User: What surface does this nanobody cover on its target, a bacterial phosphoserine phosphatase?

Target: MIEQNNRVLALFDFCETLVEFQSAARYLEIIANYRGYNMKQGLGHRVCAKLKRKVGKRIQKVLPKSYRNKFIQKPVNFEVLRGLGLKEAENIAQDFFEKELLLRVNERIMERVRYHQKLGHTIAIVSGGFEIYIRIFAKHFGIQYVVAVSLESSEGVLSGNMAGIHTMEHRKLYKLSQTLDLSMYDLAQSYAYSDCPSDIPLLSLVGNGIVVECGKDIEWAKILGFEIV

Starting nanobody: EVQLVESGGGLVQPGGSLRLSCAASGFNLVFFMMSWVRQAPGKGLEWIGRIYGLDITDYNPSLKSLVTISRDNSKNTLYLQMNSLRAEDTATYYCATGLGGGVDIGGLKYWGQGTTVTVSS

In silico complex, binder last:
């Protein structure tokens, strides 16, 4: 019998970890096309860069000096969401899941999800992507907890703003602590998976921080001694 | 380069209190697990406790009532507060970290030089 241990937590970043692309920028592009917005190349590019690189300003001090200035980014503008019906956004998120997210799953990392599920570990996705599509992914794969960017809405219409705390940088840890009582878990035996140095606080919250190789520079992970897969 | 430097050791009377410091350089300690470990004369290494992100702490059950681990992000410094000291607490005290590596004593790759605490009349 495989021994079950619900005191072990397994935390997964989403973009470039569970799926092999920058999902938030793509979702916004899909919505812009749906609404007939003339999406400029910079907007889509900057959303992708912002969700990954904006967090680096606060995290830079844990890295060698050569990494520090690479993560300063401008604020992301979600104007394309303003005025879109919440139900429409949800329908688009479902279609996005079916047509793109499922086709770009990182099977290497999904094997780690299944491994943790088999052992009864508590699994959470902790991401700077949007909760609206990540919850669909999580439900499909039996992942109970999602800590991600919530989109603000009023009377069934999106405002174009984030709701509550952004799930980027060290804010991921704070929002995670609001979702789970971390004192209930054996953090020394717990796991975290991510592809980027902005998640060093997440990776270092647990005894088994694991860096996912995705074709990007991983020298920072080697310097800090993280396991790399 | 990663450096850890302990200070604050010395002679203290039984029942007394002492706060040890560990100054870190080469990394920002607030984002990594940090551990305190001690070694009494002629004895093996004994794990005291560790501090995680969000200042969550975990202690050796036999020492839990006697010690408190904290840190000051603005000074990049880890602390060990010890109270009600006894002769058996005489030891060399180390701060240590594995950074991204393991948390077990064998996985702690970076150690300070240690600071000696002597509890004696």
């Amino acid at each position: 019998m495989i021994e079950q241990n619900n005191r072990v937590l397994a935390l997964f970043d989403f973009c470039e970890t569970l799926v092999e692309f920058q999902s938030a920028a793509r979702y916004l592009e899909i919505i812009a096309n749906y609404r007939g917005y003339n999406m400029k190349q910079g907007l889509g590019h900057r959303v992708c860069a912002k969700l990954k690189r904006k967090v680096g300003k606060r995290i830079q001090k844990v890295l060698p000096k050569s990494y520090r200035n690479k993560f300063i980014q401008k604020p992301v503008n979600f104007e394309v969401l303003r005025g879109l019906g919440l139900k429409e956004a949800e329908n688009i998120a479902q279609d996005f899941f079916e047509k793109e997210l499922l086709l770009r799953v990182n099977e290497r990392i999904m094997e780690r999800v299944r491994y943790h599920q088999k052992l009864g570990h508590t699994i959470a996705i902790v991401s700077g992507g949007f909760e609206i599509y990540i919850r669909i992914f999580a439900k499909h794969f039996g992942i109970q907890y999602v800590v991600a960017v919530s989109l603000e809405s009023s009377e069934g219409v999106l405002s174009g703003n984030m709701a509550g705390i952004h799930t980027m940088e060290h804010r991921k840890l704070y929002k995670l602590s609001q979702t789970l009582d971390l004192s209930m878990y054996d953090l020394a035996q717990s796991y975290a998976y991510s592809d980027c140095p902005s998640d060093i606080p997440l990776l270092s919250l647990v005894g088994n921080g694991i860096v996912v190789e995705c074709g990007k520079d991983i020298e920072w992970a080697k310097i800090l001694g993280f396991e790399i897969v | 380069e990663v450096q850890l430097v302990e200070s604050g050791g010395g002679l203290v009377q039984p029942g007394g209190s002492l706060r040890l410091s560990c100054a870190a350089s080469g990394f920002n300690l607030v984002f990594f697990m940090m551990s305190w470990v001690r070694q009494a004369p002629g004895k093996g290494l004994e794990w005291i406790g560790r501090i995680y992100g969000l200042d969550i702490t975990d202690y050796n059950p036999s020492l839990k009532s006697l010690v408190t681990i904290s840190r000051d992000n603005s000074k990049n410094t880890l602390y060990l507060q010890m109270n009600s000291l006894r002769a058996e607490d005489t030891a060399t005290y180390y701060c240590a970290t594995g950074l991204g590596g393991g948390v077990d004593i064998g996985g702690l790759k970076y150690w300070g030089q240690g600071t000696t605490v002597t509890v004696s009349s």

Advisor: It covers a mostly helical surface rich in hydrophobic side chains, with some polar and basic residues among them. Every effect on binding described here, like every structure, is computed rather than measured. Numbering runs sequentially along each chain and follows no antibody scheme.

User: In the binder's CDR3, Leu99 rests on target Leu224, and Tyr110 grazes target Ile223. What happens with leucine 99 to phenylalanine plus tyrosine 110 to glycine?

Advisor: The mutant scores far below the starting design. It has no reliable placement on the target, and the paired result cannot assign the loss to either substitution.

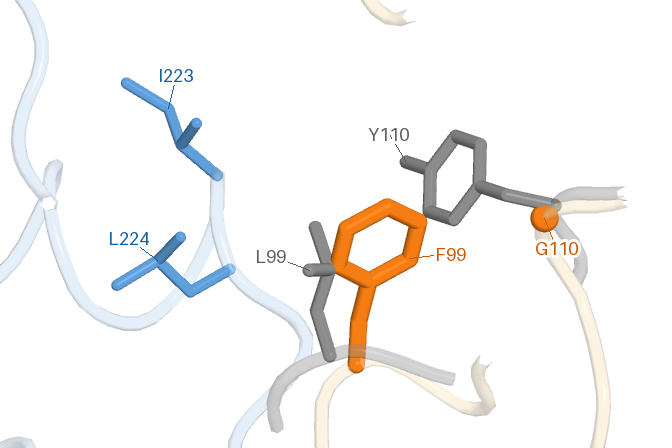
Leucine 99 to phenylalanine and tyrosine 110 to glycine, overlaid on the earlier pose by target Ile223 and Leu224, with old side chains gray, new ones orange and target residues blue. Here and below, any dashes link polar atoms that lie close in one sampled model; the description keeps to bonds found in a majority of the models.

User: And tyrosine 110 to proline alone, beside target Ile223?

Advisor: That also greatly underperforms the start in silico, with an uncertain pose. Since both mutants lose a tyrosine that hardly meets the target, its ring may support the shape of CDR3.

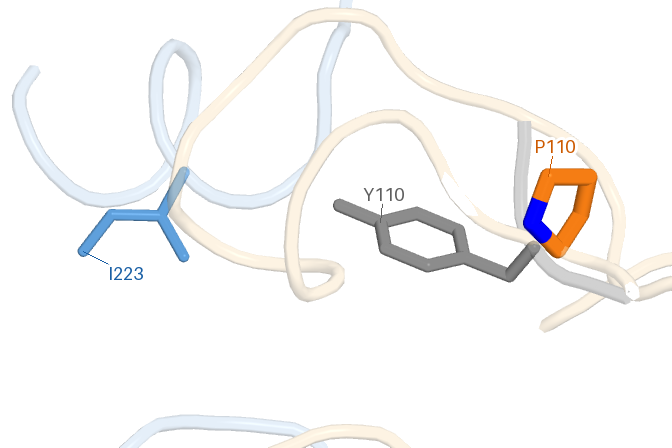
Tyrosine 110 to proline, overlaid on the earlier pose by target Ile223.

User: Gly53 in CDR2 just brushes target Leu205. What about glycine 53 to proline?

Advisor: This is predicted to stabilize the complex, and it becomes the best design so far. Pro53 nestles against target Pro201, Ser204 and Leu205, although binder Met33 loosens its contact with target Val206 and Gly207. Proline probably adds nonpolar surface while stiffening the loop.

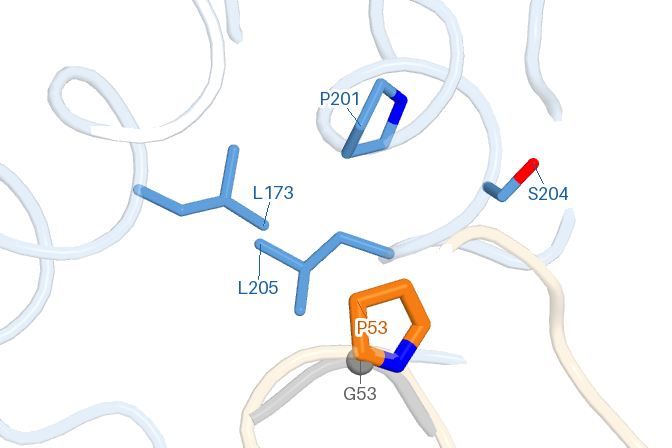
Glycine 53 to proline, with target Leu173, Pro201, Ser204 and Leu205.

User: Keeping Pro53, how does glycine 101 to tryptophan fare? This CDR3 glycine skims target Leu224, Gly225 and Phe226.

Advisor: It scores far below the best design so far. No dependable pose emerges, perhaps because an indole ring cannot fit where the chains pass each other.

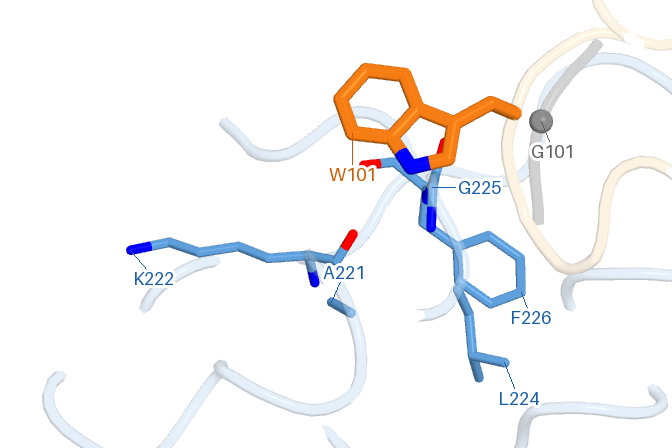
Glycine 101 to tryptophan, overlaid on the earlier pose near target Leu224, Gly225 and Phe226.

User: Gly98, in the same loop, lightly touches target Leu224. What does glycine 98 to valine do?

Advisor: It is predicted to diminish binding sharply. The new contacts are unresolved, but a branched side chain may crowd the loop or disfavor a backbone shape that glycine allows.

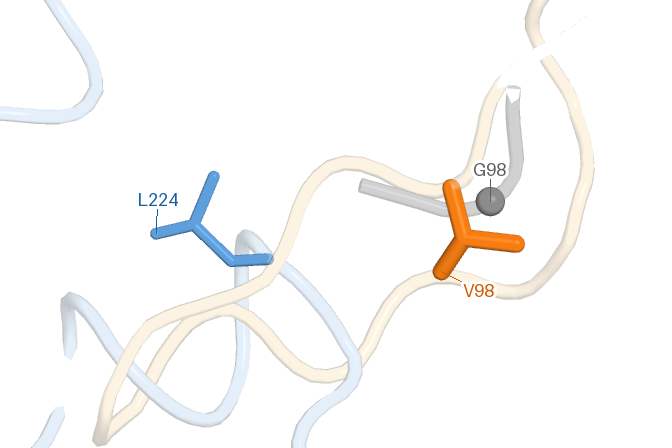
Glycine 98 to valine, overlaid on the earlier pose by target Leu224.

User: Met33 in CDR1 now only grazes target Ser204, Val206 and Gly207. What about methionine 33 to tryptophan?

Advisor: The mutant underperforms by a wide margin in silico and cannot be placed with confidence. A rigid ring may not fit where flexible methionine does.

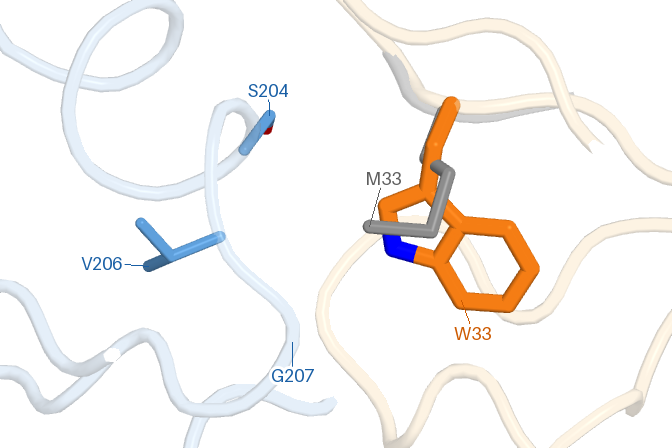
Methionine 33 to tryptophan, with target Ser204, Val206 and Gly207.

User: Its neighbor Phe32 lies against target Ile200 and Leu224. How does phenylalanine 32 to tryptophan compare?

Advisor: It is predicted to destabilize the complex severely, leaving no trustworthy pose. Both residues are aromatic, so size or shape is the likely problem.

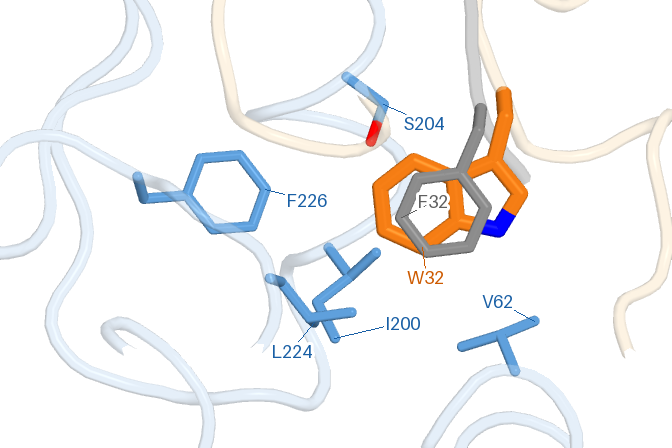
Phenylalanine 32 to tryptophan, with target Val62, Ile200, Ser204, Leu224 and Phe226.

User: What about glycine 26 to proline with glycine 101 to serine? Gly26 in CDR1 has no consistent target contact, while Gly101 skims target Leu224, Gly225 and Phe226.

Advisor: The pair scores below the best design so far. Pro26 brushes target Lys61, and Ser101 still grazes Leu224 and Gly225 but loses Phe226. Position 101 may prefer glycine, as the tryptophan mutant suggests, though either substitution could be responsible.

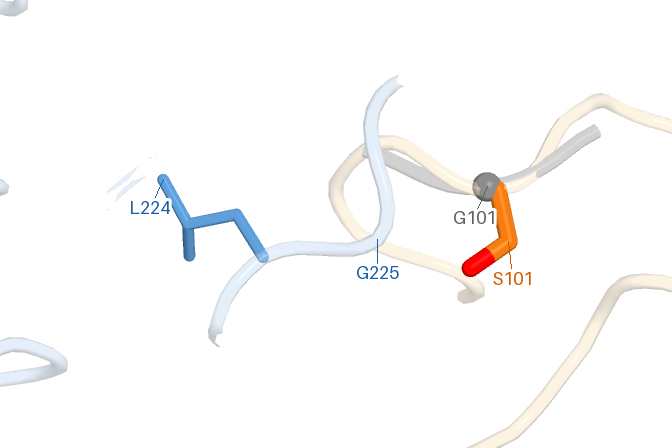
Glycine 101 to serine, with target Leu224 and Gly225.

User: The backbone of Gly100 in CDR3 hydrogen-bonds to that of target Leu224. What follows from glycine 100 to phenylalanine?

Advisor: The substitution is predicted to diminish binding greatly, and the pose becomes uncertain. Backbone pairing needs a close approach, which a bulky ring could obstruct.

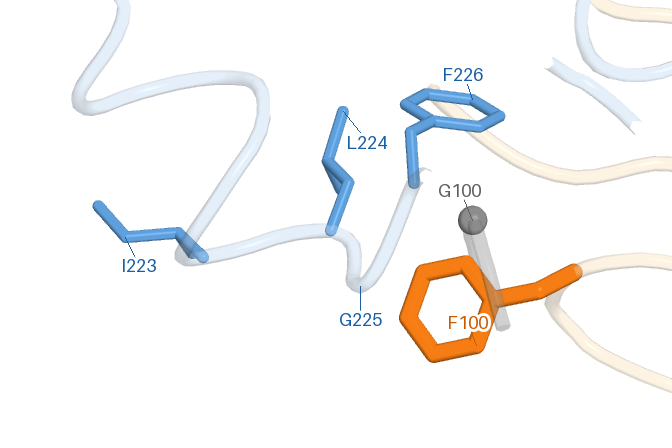
Glycine 100 to phenylalanine, with target Ile223, Leu224, Gly225 and Phe226.

User: Leu54 in CDR2 sits against target Leu173. And leucine 54 to phenylalanine?

Advisor: This mutant scores far below the best design so far. Without a reliable pose, one can only infer that the spot suits a branched aliphatic chain better than a larger, flat ring.

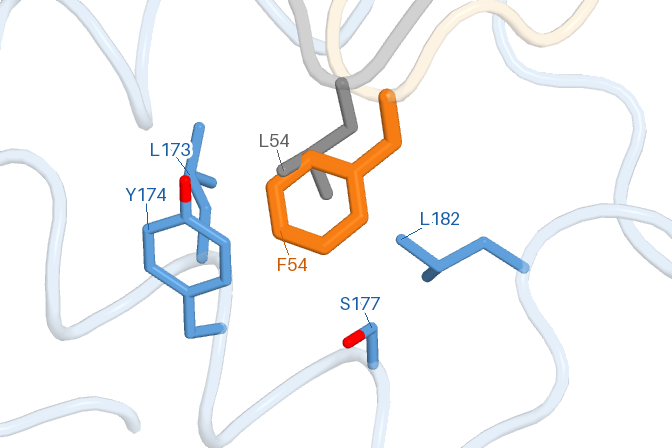
Leucine 54 to phenylalanine, with target Leu173, Tyr174, Ser177 and Leu182.

User: Arg50 in CDR2 makes glancing contact with target Ala188. How does arginine 50 to isoleucine do?

Advisor: In silico it underperforms heavily, with no convincing placement. Arginine's faint contact does not explain so large a loss.

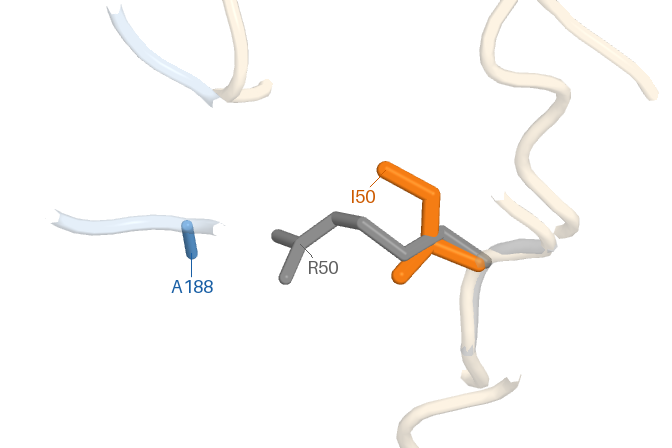
Arginine 50 to isoleucine, overlaid on the earlier pose by target Ala188.

User: Val30 in CDR1 has no lasting contact with the target. What about valine 30 to glutamate?

Advisor: This is predicted to boost binding, so Glu30 joins Pro53 in the best design so far. The glutamate forms a salt bridge with target Arg58. The gain plausibly comes from giving an unengaged position a charge that complements its neighbor across the interface.

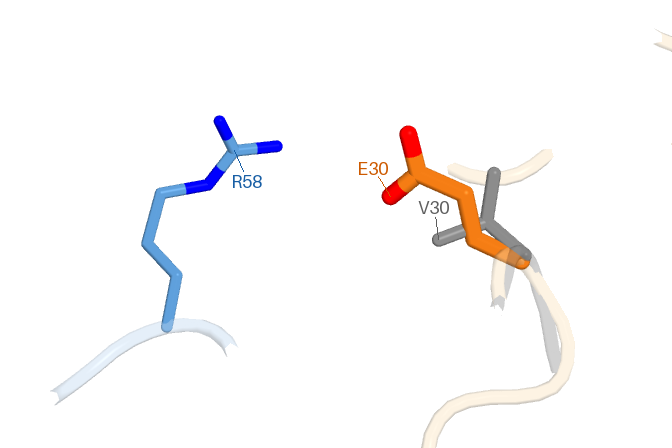
Valine 30 to glutamate, with target Arg58.

User: Next to it, binder Phe31 presses on target Ile59 and Pro201, and its backbone hydrogen-bonds to Ser204. What does phenylalanine 31 to tyrosine do?

Advisor: It is predicted to destabilize the complex strongly. The binder shifts, and Tyr31 keeps Pro201 but loses Ile59 and the hydrogen bond. The added hydroxyl is probably hard to accommodate in these nonpolar surroundings.

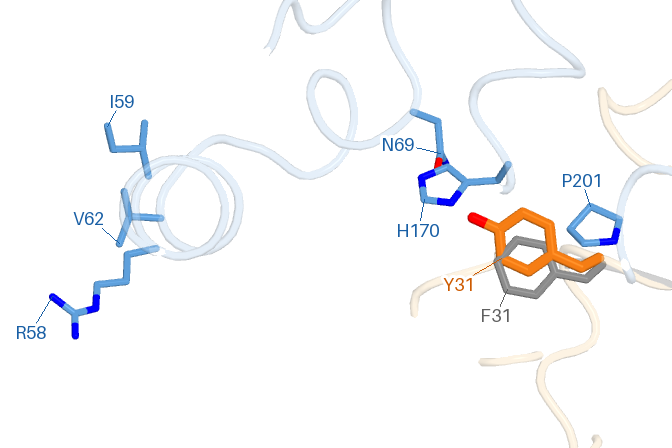
Phenylalanine 31 to tyrosine, with target residues including Arg58, Ile59, Val62 and Pro201.

User: Back at binder Gly98, which grazes target Leu224, what about glycine 98 to isoleucine?

Advisor: It scores far below the best design so far, and its pose is unresolved. Like valine, isoleucine branches close to the backbone, again suggesting a need for glycine's small size or flexibility.

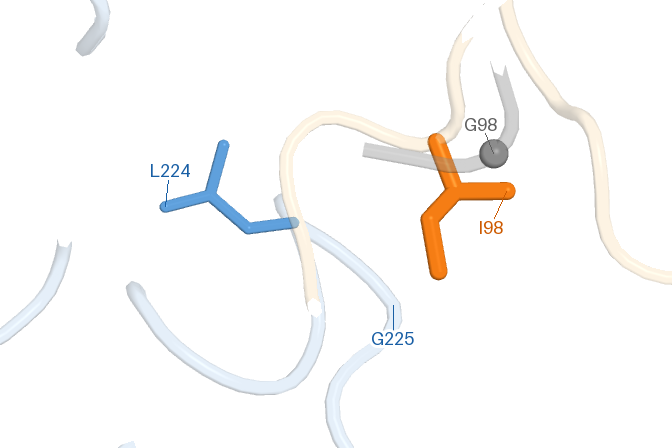
Glycine 98 to isoleucine, with target Leu224 and Gly225.

User: How about asparagine 28 to proline with tyrosine 52 to valine? Asn28 in CDR1 brushes target Arg58. Tyr52 in CDR2 leans on target Leu187 and Leu205 and hydrogen-bonds to the backbone of Ala188.

Advisor: The mutant outperforms the best design so far in silico, and both substitutions are kept. Pro28 still only brushes Arg58. Val52 retains Leu205 but gives up Leu187 and the hydrogen bond, while binder Val103 no longer rests on target Ala188. These contacts do not explain the gain. Proline might steady CDR1, or valine might ease crowding, but neither is tested alone.

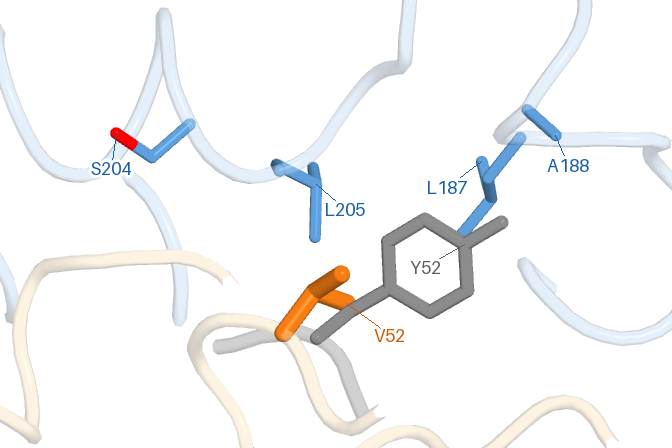
Tyrosine 52 to valine, with target Leu187, Ala188, Ser204 and Leu205.

User: On that design, what does arginine 50 to leucine do, where the arginine just reaches target Ala188?

Advisor: It is predicted to diminish binding steeply, with no dependable pose. As isoleucine fares similarly, arginine's charge or length may matter to the nanobody's own structure.

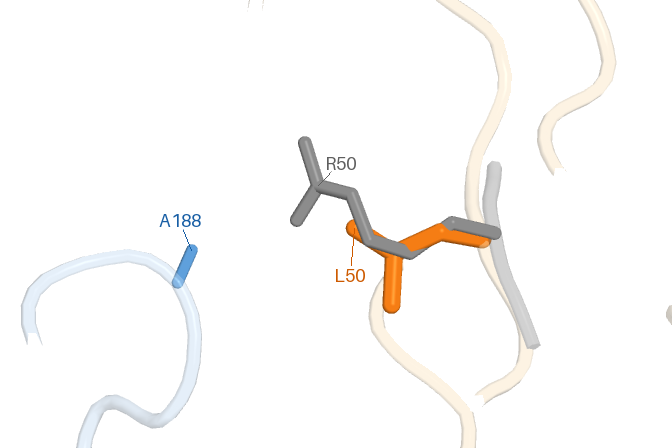
Arginine 50 to leucine, with target Ala188.

User: Which design comes out best overall?

Advisor: It combines asparagine 28 to proline, valine 30 to glutamate, tyrosine 52 to valine and glycine 53 to proline. It scores far above the start, and its interface is predicted with confidence.

Final nanobody: EVQLVESGGGLVQPGGSLRLSCAASGFPLEFFMMSWVRQAPGKGLEWIGRIVPLDITDYNPSLKSLVTISRDNSKNTLYLQMNSLRAEDTATYYCATGLGGGVDIGGLKYWGQGTTVTVSS

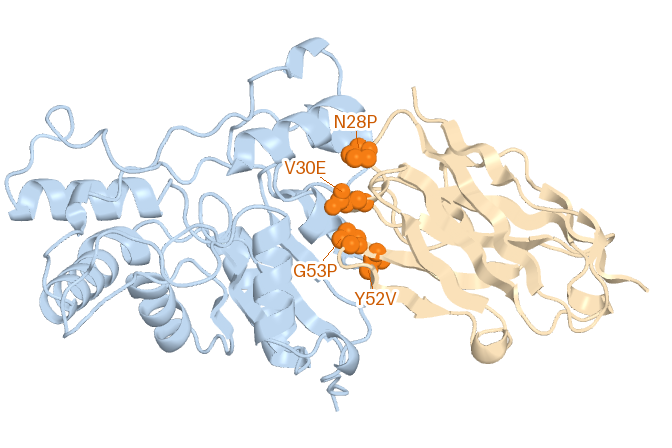
The whole final complex, with the target pale blue, the binder pale orange and side chains that differ from the start as orange spheres.

User: So what does this target want from a binder?

Advisor: The predictions favor closely fitted hydrophobic side chains, plus an acidic residue at binder position 30 facing target Arg58. In CDR1, Phe27 meets target Val62, and Phe32 meets Ile200. Binder Phe31 lies among target Val55, Arg58, Ile59 and Pro201, with its backbone bonded to Ser204.

In CDR2 they favor compact nonpolar residues: Val52 on target Leu205, Pro53 on Pro201 and Ser204, Leu54 on Leu173, and Ile56 on Leu182 and Leu187. Val52 is supported only together with Pro28. CDR3 holds target Leu224 through the Leu99 side chain and the Gly100 backbone.

They also favor keeping binder Arg50, Tyr110 and the glycines at 98, 100 and 101, so sparse contact does not mean a position is free to change. The substitutions to avoid, by these predictions, include bulk at those glycines, tyrosine at 31, tryptophan at 32 or 33, and phenylalanine at 54.